Scientist: The target is a DUF469 family protein from Pseudomonas: MLSSQIQELGFELNLGFKEDLSDEAIDAFLDAFLAEAMDANGLDYVGGDDFGLVCLANRGSVSEEQRATVEAWLKGRNELTTIEVSPLLDAWYPEKPINPAS

The starting nanobody, numbered sequentially along its chain, is: QVQLQESGGGLVQAGGSLRLSCAVSGSTFSSLLLGWYRQAPGKQREFVASILLSGLTKYRDSVKGRFTISRDNAKNTVYLQMNSLKPEDTAVYYCNAEDLYLARYGNGEDYWGQGTQVTVSS

The predicted pose of the binder on its target:
Amino acid sequence: MLSSQIQELGFELNLGFKEDLSDEAIDAFLDAFLAEAMDANGLDYVGGDDFGLVCLANRGSVSEEQRATVEAWLKGRNELTTIEVSPLLDAWYPEKPINPAS
Amino acid sequence: QVQLQESGGGLVQAGGSLRLSCAVSGSTFSSLLLGWYRQAPGKQREFVASILLSGLTKYRDSVKGRFTISRDNAKNTVYLQMNSLKPEDTAVYYCNAEDLYLARYGNGEDYWGQGTQVTVSS
């Protein structure tokens, strides 16, 4: 199927950690997240430690399957009290007025 | 090149409310991670709230339930609604923007406003 617009899609995360985790436990979680949820799935993460954007490691769009895989990985962890995963979104094309006739 | 202009600060009694606004110009507003930070005299600047492209929000624990961040992409403006204000909320509040896609490509910069003073009297 051909699309009239080529997009690079990603998704955003907001994670809440359990209140009594040490800084060391949070760092260990982040290391596992980057290795097991990001790198192992060809994904890259940009933003803060628990709040940011997931995109492909290379050019292209994240798939719904990849998004679902990351969400499942997060839900399998015990360090988190809050897991918010956005729908796929286009963060390459900012919200500009569109003038397709030009 | 991103320019940020805060407004809405002032003097308010404890328990009161203020709404801060930050007008953003000079770049693509919708691609920005937007946030509010604050700095009291003699203290380090601290995180208050952030809002992502999708509308997901994050708050400093001490302001959860009292402050609400929002963005209006049509007006290129981010807001901080501050309710139930306490004297410890007294600070200069700064709007912050970060372009996550430029940061990914090694070209990321944080952009800061000049700040707006919020003073909460007891």
């Amino acid at each position: 199927m051909l699309s009239s617009q080529i997009q690079e899609l990603g998704f955003e995360l907001n994670l809440g950690f359990k209140e009594d985790l040490s800084d060391e436990a949070i760092d260990a979680f982040l290391d596992a997240f980057l290795a097991e949820a990001m790198d192992a799935n060809g994904l890259d993460y940009v933003g803060g430690d628990d709040f940011g954007l997931v995109c492909l490691a290379n050019r292209g769009s994240v798939s719904e399957e990849q998004r679902a895989t990351v969400e499942a990985w997060l839900k399998g962890r015990n360090e988190l009290t809050t897991i918010e995963v956005s729908p796929l979104l286009d963060a390459w094309y900012p919200e500009k007025p569109i003038n397709p006739a030009s | 090149q991103v320019q940020l202009q805060e407004s809405g600060g002032g003097l308010v009694q404890a328990g009161g409310s203020l709404r801060l606004s930050c007008a953003v110009s000079g770049s693509t507003f919708s691609s920005l991670l937007l946030g509010w930070y604050r700095q009291a005299p003699g203290k380090q600047r601290e995180f208050v709230a952030s809002i992502l492209l999708s509308g997901l929000t994050k708050y400093r624990d001490s302001v959860k339930g009292r402050f609400t961040i929002s963005r209006d992409n049509a007006k290129n403006t981010v807001y901080l609604q501050m309710n139930s204000l306490k004297p410890e909320d007294t600070a200069v509040y700064y709007c912050n923007a970060e372009d996550l896609y430029l940061a990914r490509y090694g070209n990321g910069e944080d952009y800061w406003g000049q700040g707006t003073q919020v003073t909460v009297s007891s």

Colleague: The structures here are models, so every effect on binding is a prediction rather than a measurement.

Scientist: What does S31R/Y101I do, in CDR1 and CDR3?

Colleague: Computed binding goes up, and this variant becomes the template. Ser31 only grazes the target, whereas Arg31 lies against the target's Ala91 and Trp92 and hydrogen bonds to the Trp92 backbone. Ile101 touches the same two residues, as Tyr101 did. The arginine's reach is a plausible source of the gain, but this pair cannot separate the two mutations.

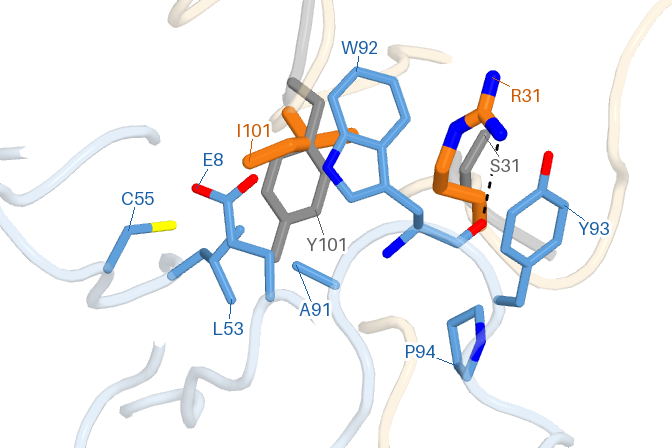
S31R/Y101I near the target's Ala91, Trp92 and Pro94, with old side chains gray, new ones orange and target residues blue. Here and below, any dashes link polar atoms that lie close in one sampled model; only those that persist from model to model count as bonds in the text.

Scientist: And T57S, in CDR2?

Colleague: It is expected to help, and it is carried forward. Either residue makes a backbone hydrogen bond to the target's Asn14, and the binder's neighboring Leu56 now touches Asn14 too. Losing a methyl group may let this stretch settle against the target's strand.

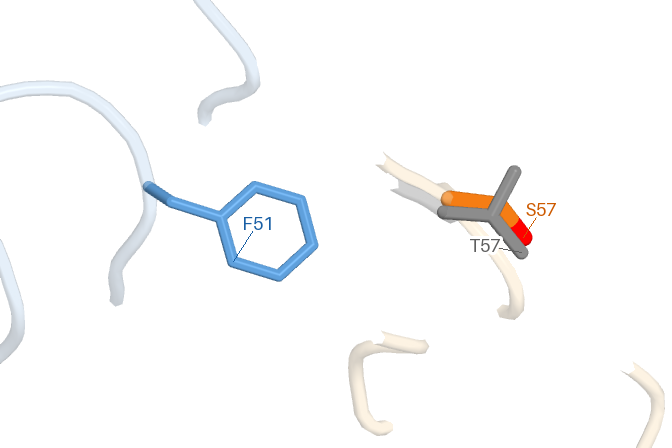
T57S beside the target's Phe51.

Scientist: What about L102I, in CDR3?

Colleague: That scores far below the template. Leu102 rests on the target's Trp92, but Ile102 finds no stable contact, and the binder's framework Asn73 loses a hydrogen bond to the target's Glu95. Isoleucine branches closer to the backbone, which may keep it from reaching the ring.

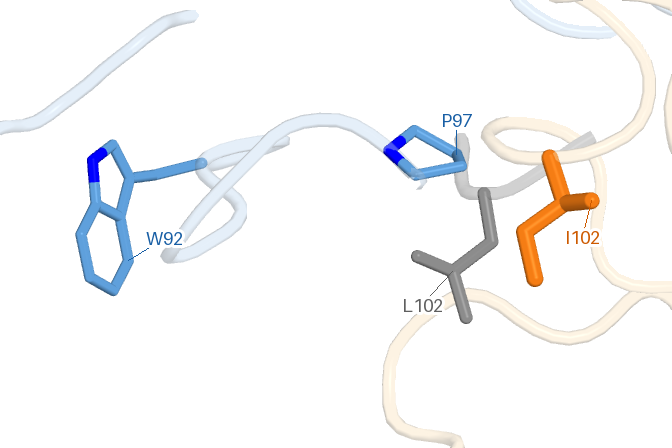
L102I with the target's Trp92 and Pro97.

Scientist: Suppose CDR1 gets its serine back, with R31S.

Colleague: Computed binding goes down sharply. Arg31 spans the target's Ala91, Trp92 and Pro94 and bonds to the Trp92 backbone, while serine holds none of them. The binder's Leu102 also loses Trp92, and its Tyr105 loses a hydrogen bond to the target's Glu8. This isolates the arginine as important to the template.

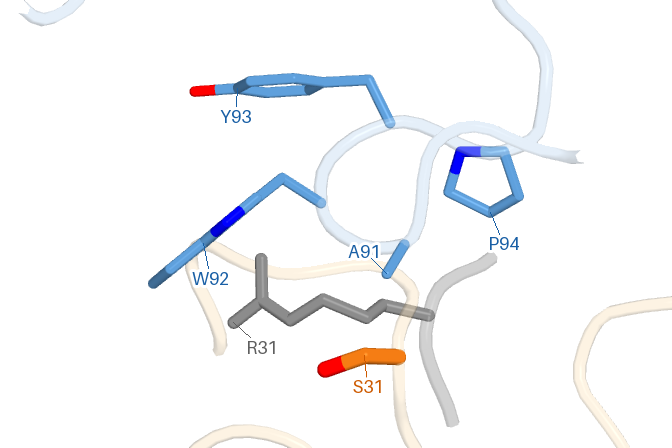
R31S by the target's loop from Ala91 to Pro94.

Scientist: How does R31K compare?

Colleague: It is expected to reduce affinity greatly. Lys31 keeps none of the arginine's contacts steadily, and the binder shifts, with its Leu53 leaving the target's Glu12 and Pro94. Positive charge alone seems insufficient. Arginine's flat guanidinium group probably offers packing and hydrogen bonding that lysine cannot match.

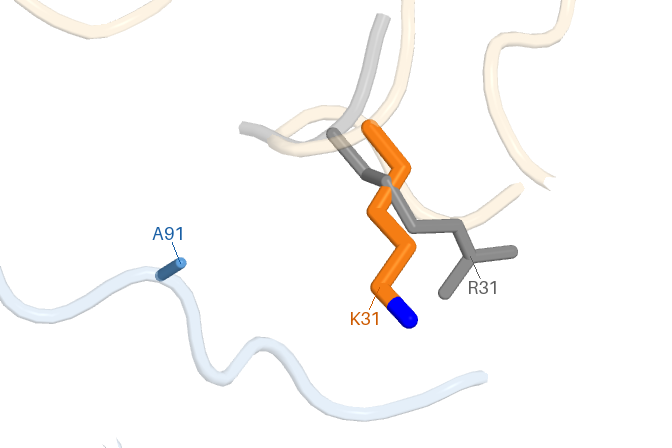
R31K near the target's Ala91, with the old binder laid onto the new pose.

Scientist: What happens with L100I, in CDR3?

Colleague: The variant is predicted to impair binding severely. Leu100 sits against the target's Leu53, whereas Ile100 only brushes that residue and Val46. The binder's Ile101 also loses the target's Ala91. Both side chains are equally large and nonpolar, so shape is the likely problem.

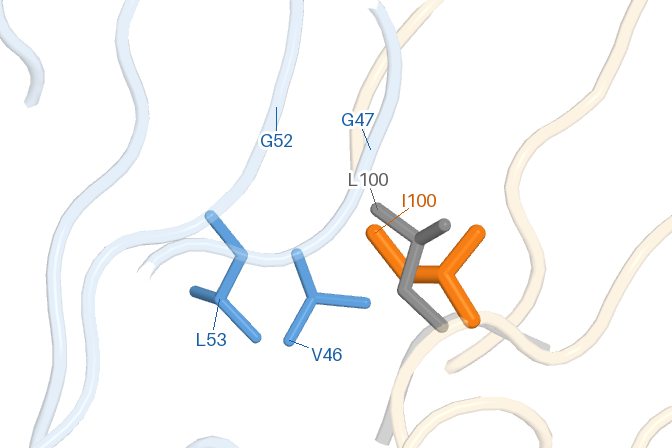
L100I with the target's Val46, Gly47, Gly52 and Leu53.

Scientist: And Y105D, further along CDR3?

Colleague: It is expected to hurt. Tyr105 hydrogen bonds to the target's Glu8 and Arg59 and leans on Arg59 and Trp92. Asp105 makes no lasting contact, the pose moves, and the binder's Arg31 lets go of Trp92. A short acid probably cannot bridge what the long aromatic side chain does.

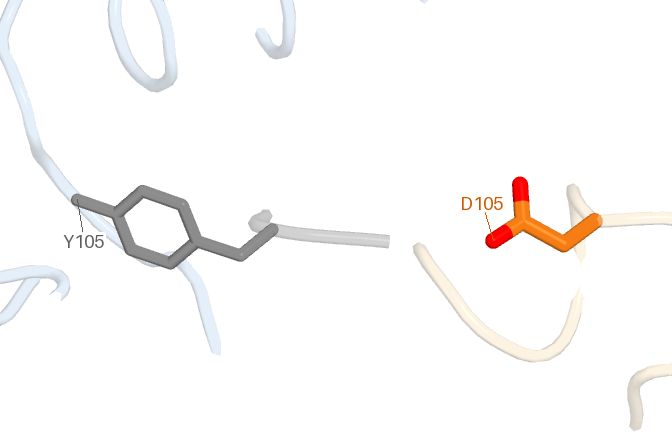
Y105D with the old binder laid onto the new pose and no target residue near enough to draw.

Scientist: What comes of L53R/K58E, both in CDR2?

Colleague: It scores far below the template, and its pose is too uncertain to read new contacts from. In the template, the binder's Leu53 touches the target's Glu12, Leu89 and Pro94. Lys58 forms a salt bridge with the target's Asp50, hydrogen bonds to Asn14 and the Leu15 backbone, and lies on Phe51. A glutamate there could repel Asp50, though either mutation may be responsible.

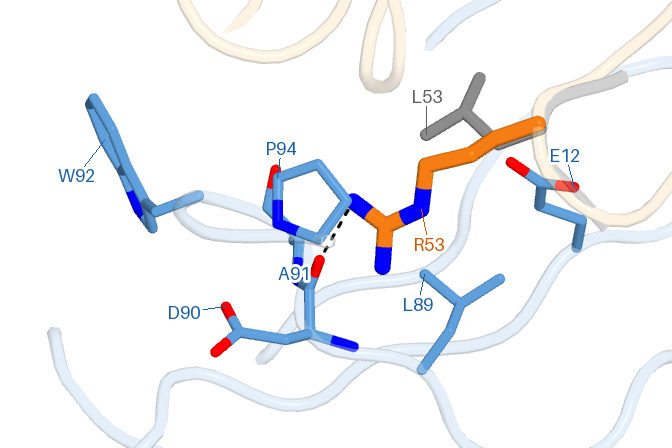
L53R amid the target's Glu12, Leu89, Ala91 and Pro94.

Scientist: Then how about L53R/I101Y?

Colleague: Computed binding goes down steeply, despite added contacts. The binder's Arg53 gains a salt bridge to the target's Glu12 and a hydrogen bond to the Ala91 backbone, and Tyr101 gains one to Glu8. However, Arg31 loses its bond to the target's Trp92, and Tyr105 comes off that ring. The two larger residues may disturb the grip on Trp92, but their shares are unknown.

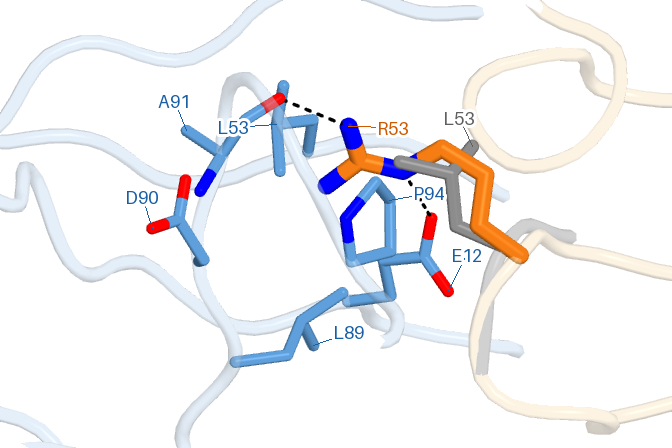
L53R with the target's Glu12, Leu89, Ala91 and Pro94.

Scientist: What does Y105K do in CDR3?

Colleague: It is expected to hurt badly, and no reliable pose emerges. Lysine could in principle pair with the target's Glu8, but it would also approach Arg59 and has no ring to lay against Trp92. With aspartate also faring poorly, neither charge appears to replace tyrosine.

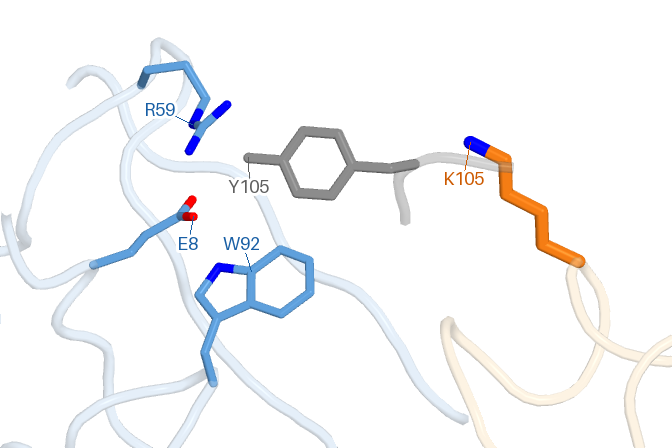
Y105K laid onto the earlier design's pose, with the target's Glu8, Arg59 and Trp92.

Scientist: And L53A, in CDR2?

Colleague: This one is expected to enhance affinity, and it becomes the template. Ala53 keeps the backbone hydrogen bond to the target's Glu12 and still touches Pro94, giving up leucine's packing against Glu12 and Leu89. Elsewhere, the binder's Thr28, Leu100 and Ile101 gain the target's Tyr93, Gly52 and Leu53, respectively. A smaller side chain may let the other loops seat more closely.

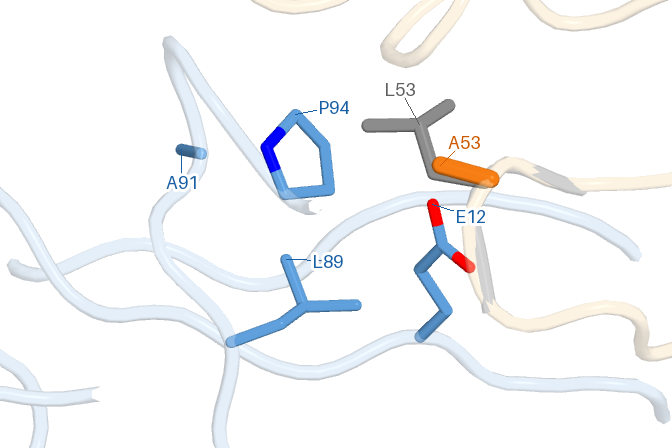
L53A among the target's Glu12, Leu89, Ala91 and Pro94.

Scientist: What about I101W, in CDR3?

Colleague: It scores below the template. Ile101 touches the target's Leu53, Ala91 and Trp92. Trp101 spreads to Glu8, Gly10 and Cys55 but leaves Trp92, and the binder's Arg31 trades its bond to the Trp92 backbone for one to Ala91. The bulky ring seems to rearrange a fit that compact isoleucine preserves.

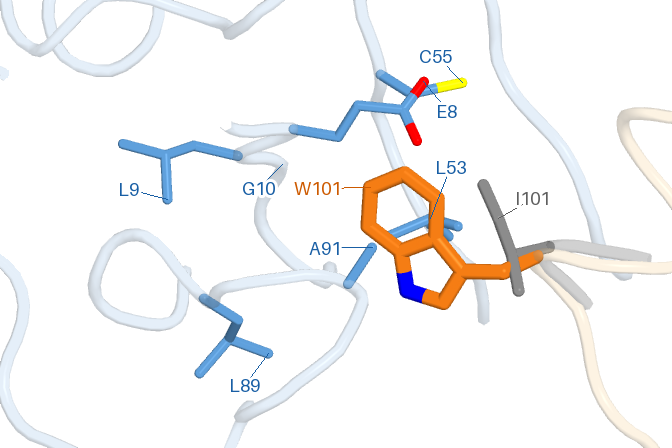
I101W with the target's Glu8, Gly10, Leu53, Cys55 and Ala91.

Scientist: How does T28L/R31L fare in CDR1?

Colleague: Computed binding goes down a long way. Leu28 touches the target's Pro94, where Thr28 touched Tyr93. Leu31 only skims Asp90, Ala91 and Trp92, and its side chain cannot make arginine's hydrogen bond. That fits the other replacements of Arg31, although Leu28 may contribute too.

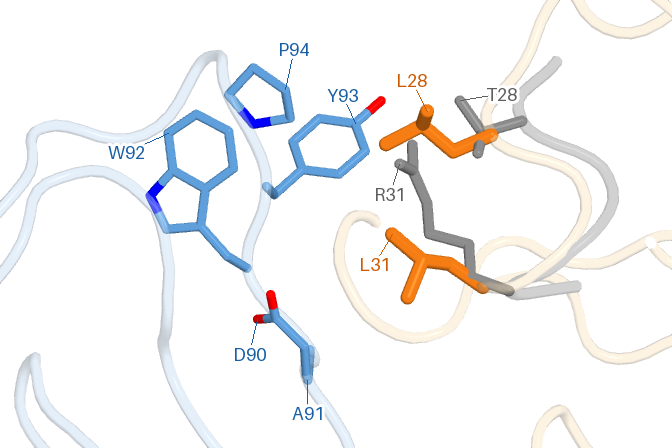
T28L/R31L along the target's loop from Asp90 to Pro94.

Scientist: And L33I/Y105N, in CDR1 and CDR3?

Colleague: The pair is predicted to impair binding. Ile33 stays on the target's Phe51, as Leu33 did. Asn105 loses tyrosine's hydrogen bonds to the target's Glu8 and Arg59 and hardly reaches Trp92, while the binder's Leu56 slips off the target's Glu12 and Leu13. The missing tyrosine is a plausible cause, but the effect of Ile33 is not isolated.

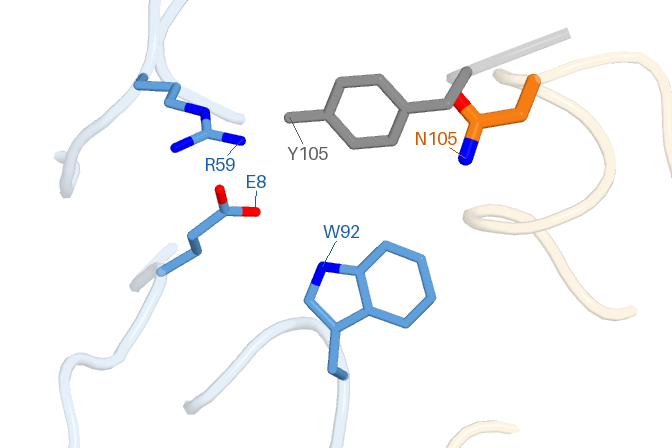
Y105N with the target's Glu8, Arg59 and Trp92.

Scientist: What does S50A do, in CDR2?

Colleague: It is expected to reduce affinity. Both serine and alanine touch the target's Phe51, so the local contact does not explain it. Farther away, the binder's Thr28, Ser30 and Arg31 lose packing against the target's Tyr93, Glu95 and Trp92. The serine hydroxyl might help shape the binder itself, but that is conjecture.

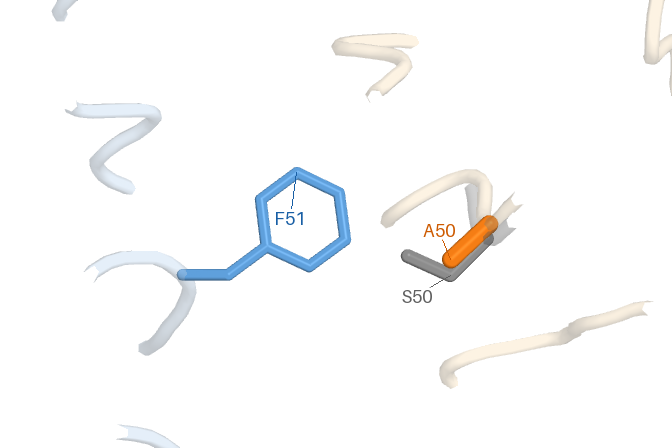
S50A next to the target's Phe51.

Scientist: What about A53E/S57T, also in CDR2?

Colleague: That variant scores well below the template. Both positions keep their backbone hydrogen bonds, to the target's Glu12 and Asn14. But Glu53 puts a negative charge beside Glu12 and touches Leu89 in place of Pro94. Repulsion is a reasonable suspect, though Thr57 also undoes an earlier favorable mutation.

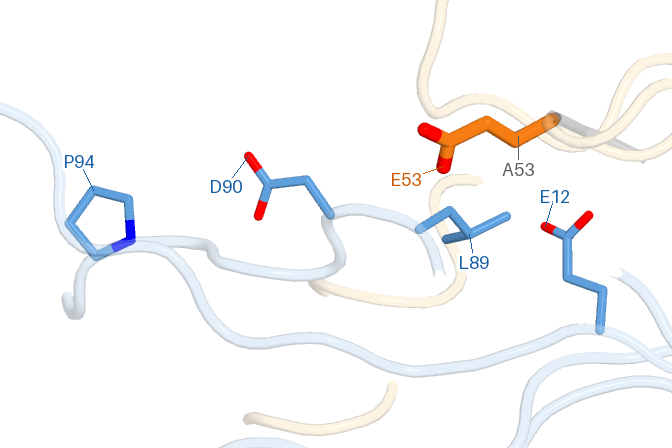
A53E near the target's Glu12, Leu89, Asp90 and Pro94.

Scientist: And S30T, in CDR1?

Colleague: Computed binding is essentially unchanged, so the template keeps its serine. Thr30 touches the target's Glu95 as Ser30 does and adds a hydrogen bond to it. Meanwhile, the binder's Asn73 loses Glu95 and its Thr28 loses the target's Tyr93, so gains and losses may cancel.

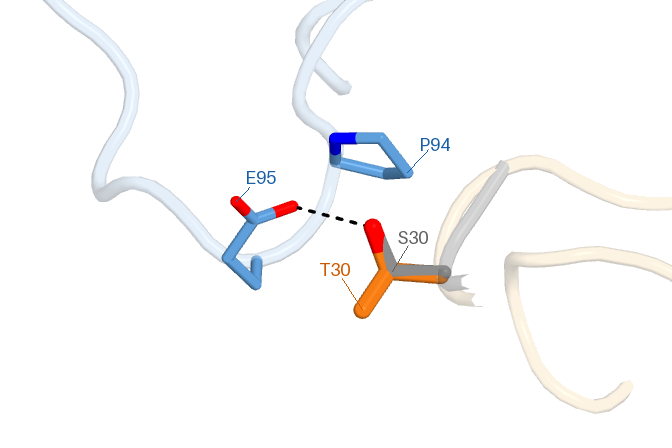
S30T with the target's Pro94 and Glu95.

Scientist: How about L33Y, in the same loop?

Colleague: It is predicted to impair binding markedly. Tyr33 still meets the target's Phe51, as leucine does, but the binder's Thr28, Ser30 and Arg31 lose packing against the target's Tyr93, Glu95 and Trp92. The larger ring may push CDR1 out of position, which new CDR3 contacts with Phe51 and Tyr93 apparently do not offset.

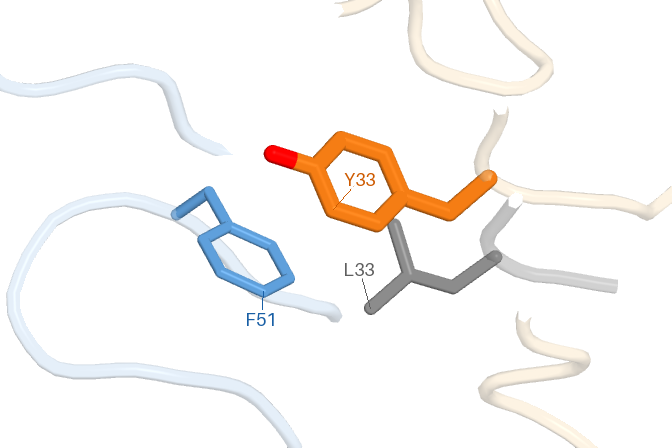
L33Y beside the target's Phe51.

Scientist: What happens with I51H/R104P, in CDR2 and CDR3?

Colleague: It is expected to hurt severely, and the model gives no trustworthy pose. Ile51 has only marginal contact with the target's Phe51. Arg104, however, forms a salt bridge with the target's Asp44, lies on Val46 and Cys55, and hydrogen bonds to the backbone of Leu56 and Ala57. Proline lacks that charge and reach and could kink the loop, while His51 might disturb the binder's own packing. The two effects cannot be separated.

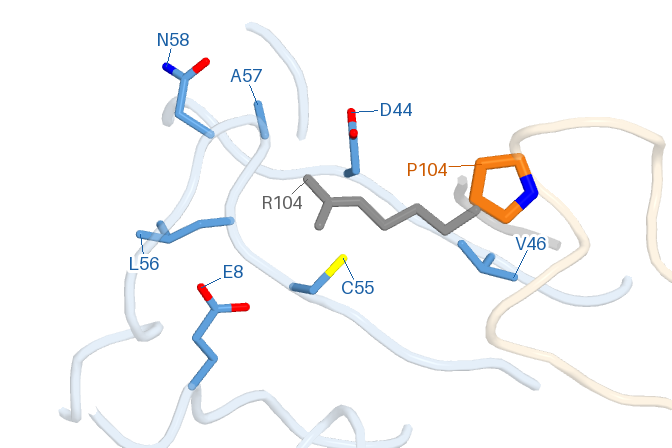
R104P with the target's Asp44, Val46, Cys55, Leu56 and Ala57.

Scientist: Which design comes out best overall?

Colleague: The template carrying S31R/L53A/T57S/Y101I. It scores far above the starting nanobody, and its interface is predicted with confidence. Its sequence is: QVQLQESGGGLVQAGGSLRLSCAVSGSTFSRLLLGWYRQAPGKQREFVASILASGLSKYRDSVKGRFTISRDNAKNTVYLQMNSLKPEDTAVYYCNAEDLILARYGNGEDYWGQGTQVTVSS

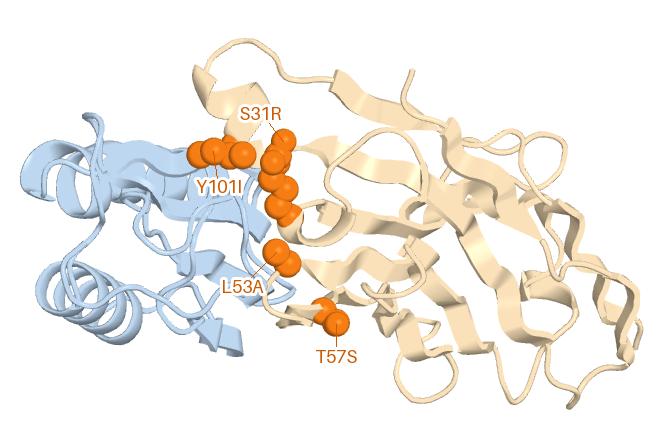
The final complex, with the target pale blue, the binder pale orange and the side chains that differ from the start as orange spheres.

Scientist: So what does this target want from a binder?

Colleague: The predictions favor a firm hold on the target's loop around Trp92. On the binder, that means arginine at 31 to bond to the loop's backbone, a compact nonpolar isoleucine at 101, leucine at 102, and tyrosine at 105, which also reaches the target's Glu8 and Arg59. Leucine at 100 covers the target's Val46, Gly52 and Leu53.

In CDR2 they favor small residues, alanine at 53 and serine at 57, where the binder's backbone pairs with the target's Glu12 and Asn14. The binder's Ser54 and Leu56 support that pairing, while its Leu33, Ser50 and Leu52 meet the target's Phe51. The binder's Lys58 and Arg104 offer positive charges to the target's Asp50 and Asp44 and look worth keeping, though each is changed only alongside another mutation.

The predictions argue against isoleucine at 100 or 102, tyrosine at 33, tryptophan at 101, alanine at 50, and replacing Arg31 or Tyr105. Long charged side chains at 53 also look unfavorable, on evidence from paired mutations. Added contacts are a poor guide here, especially when they come at the cost of the hold on the target's Trp92.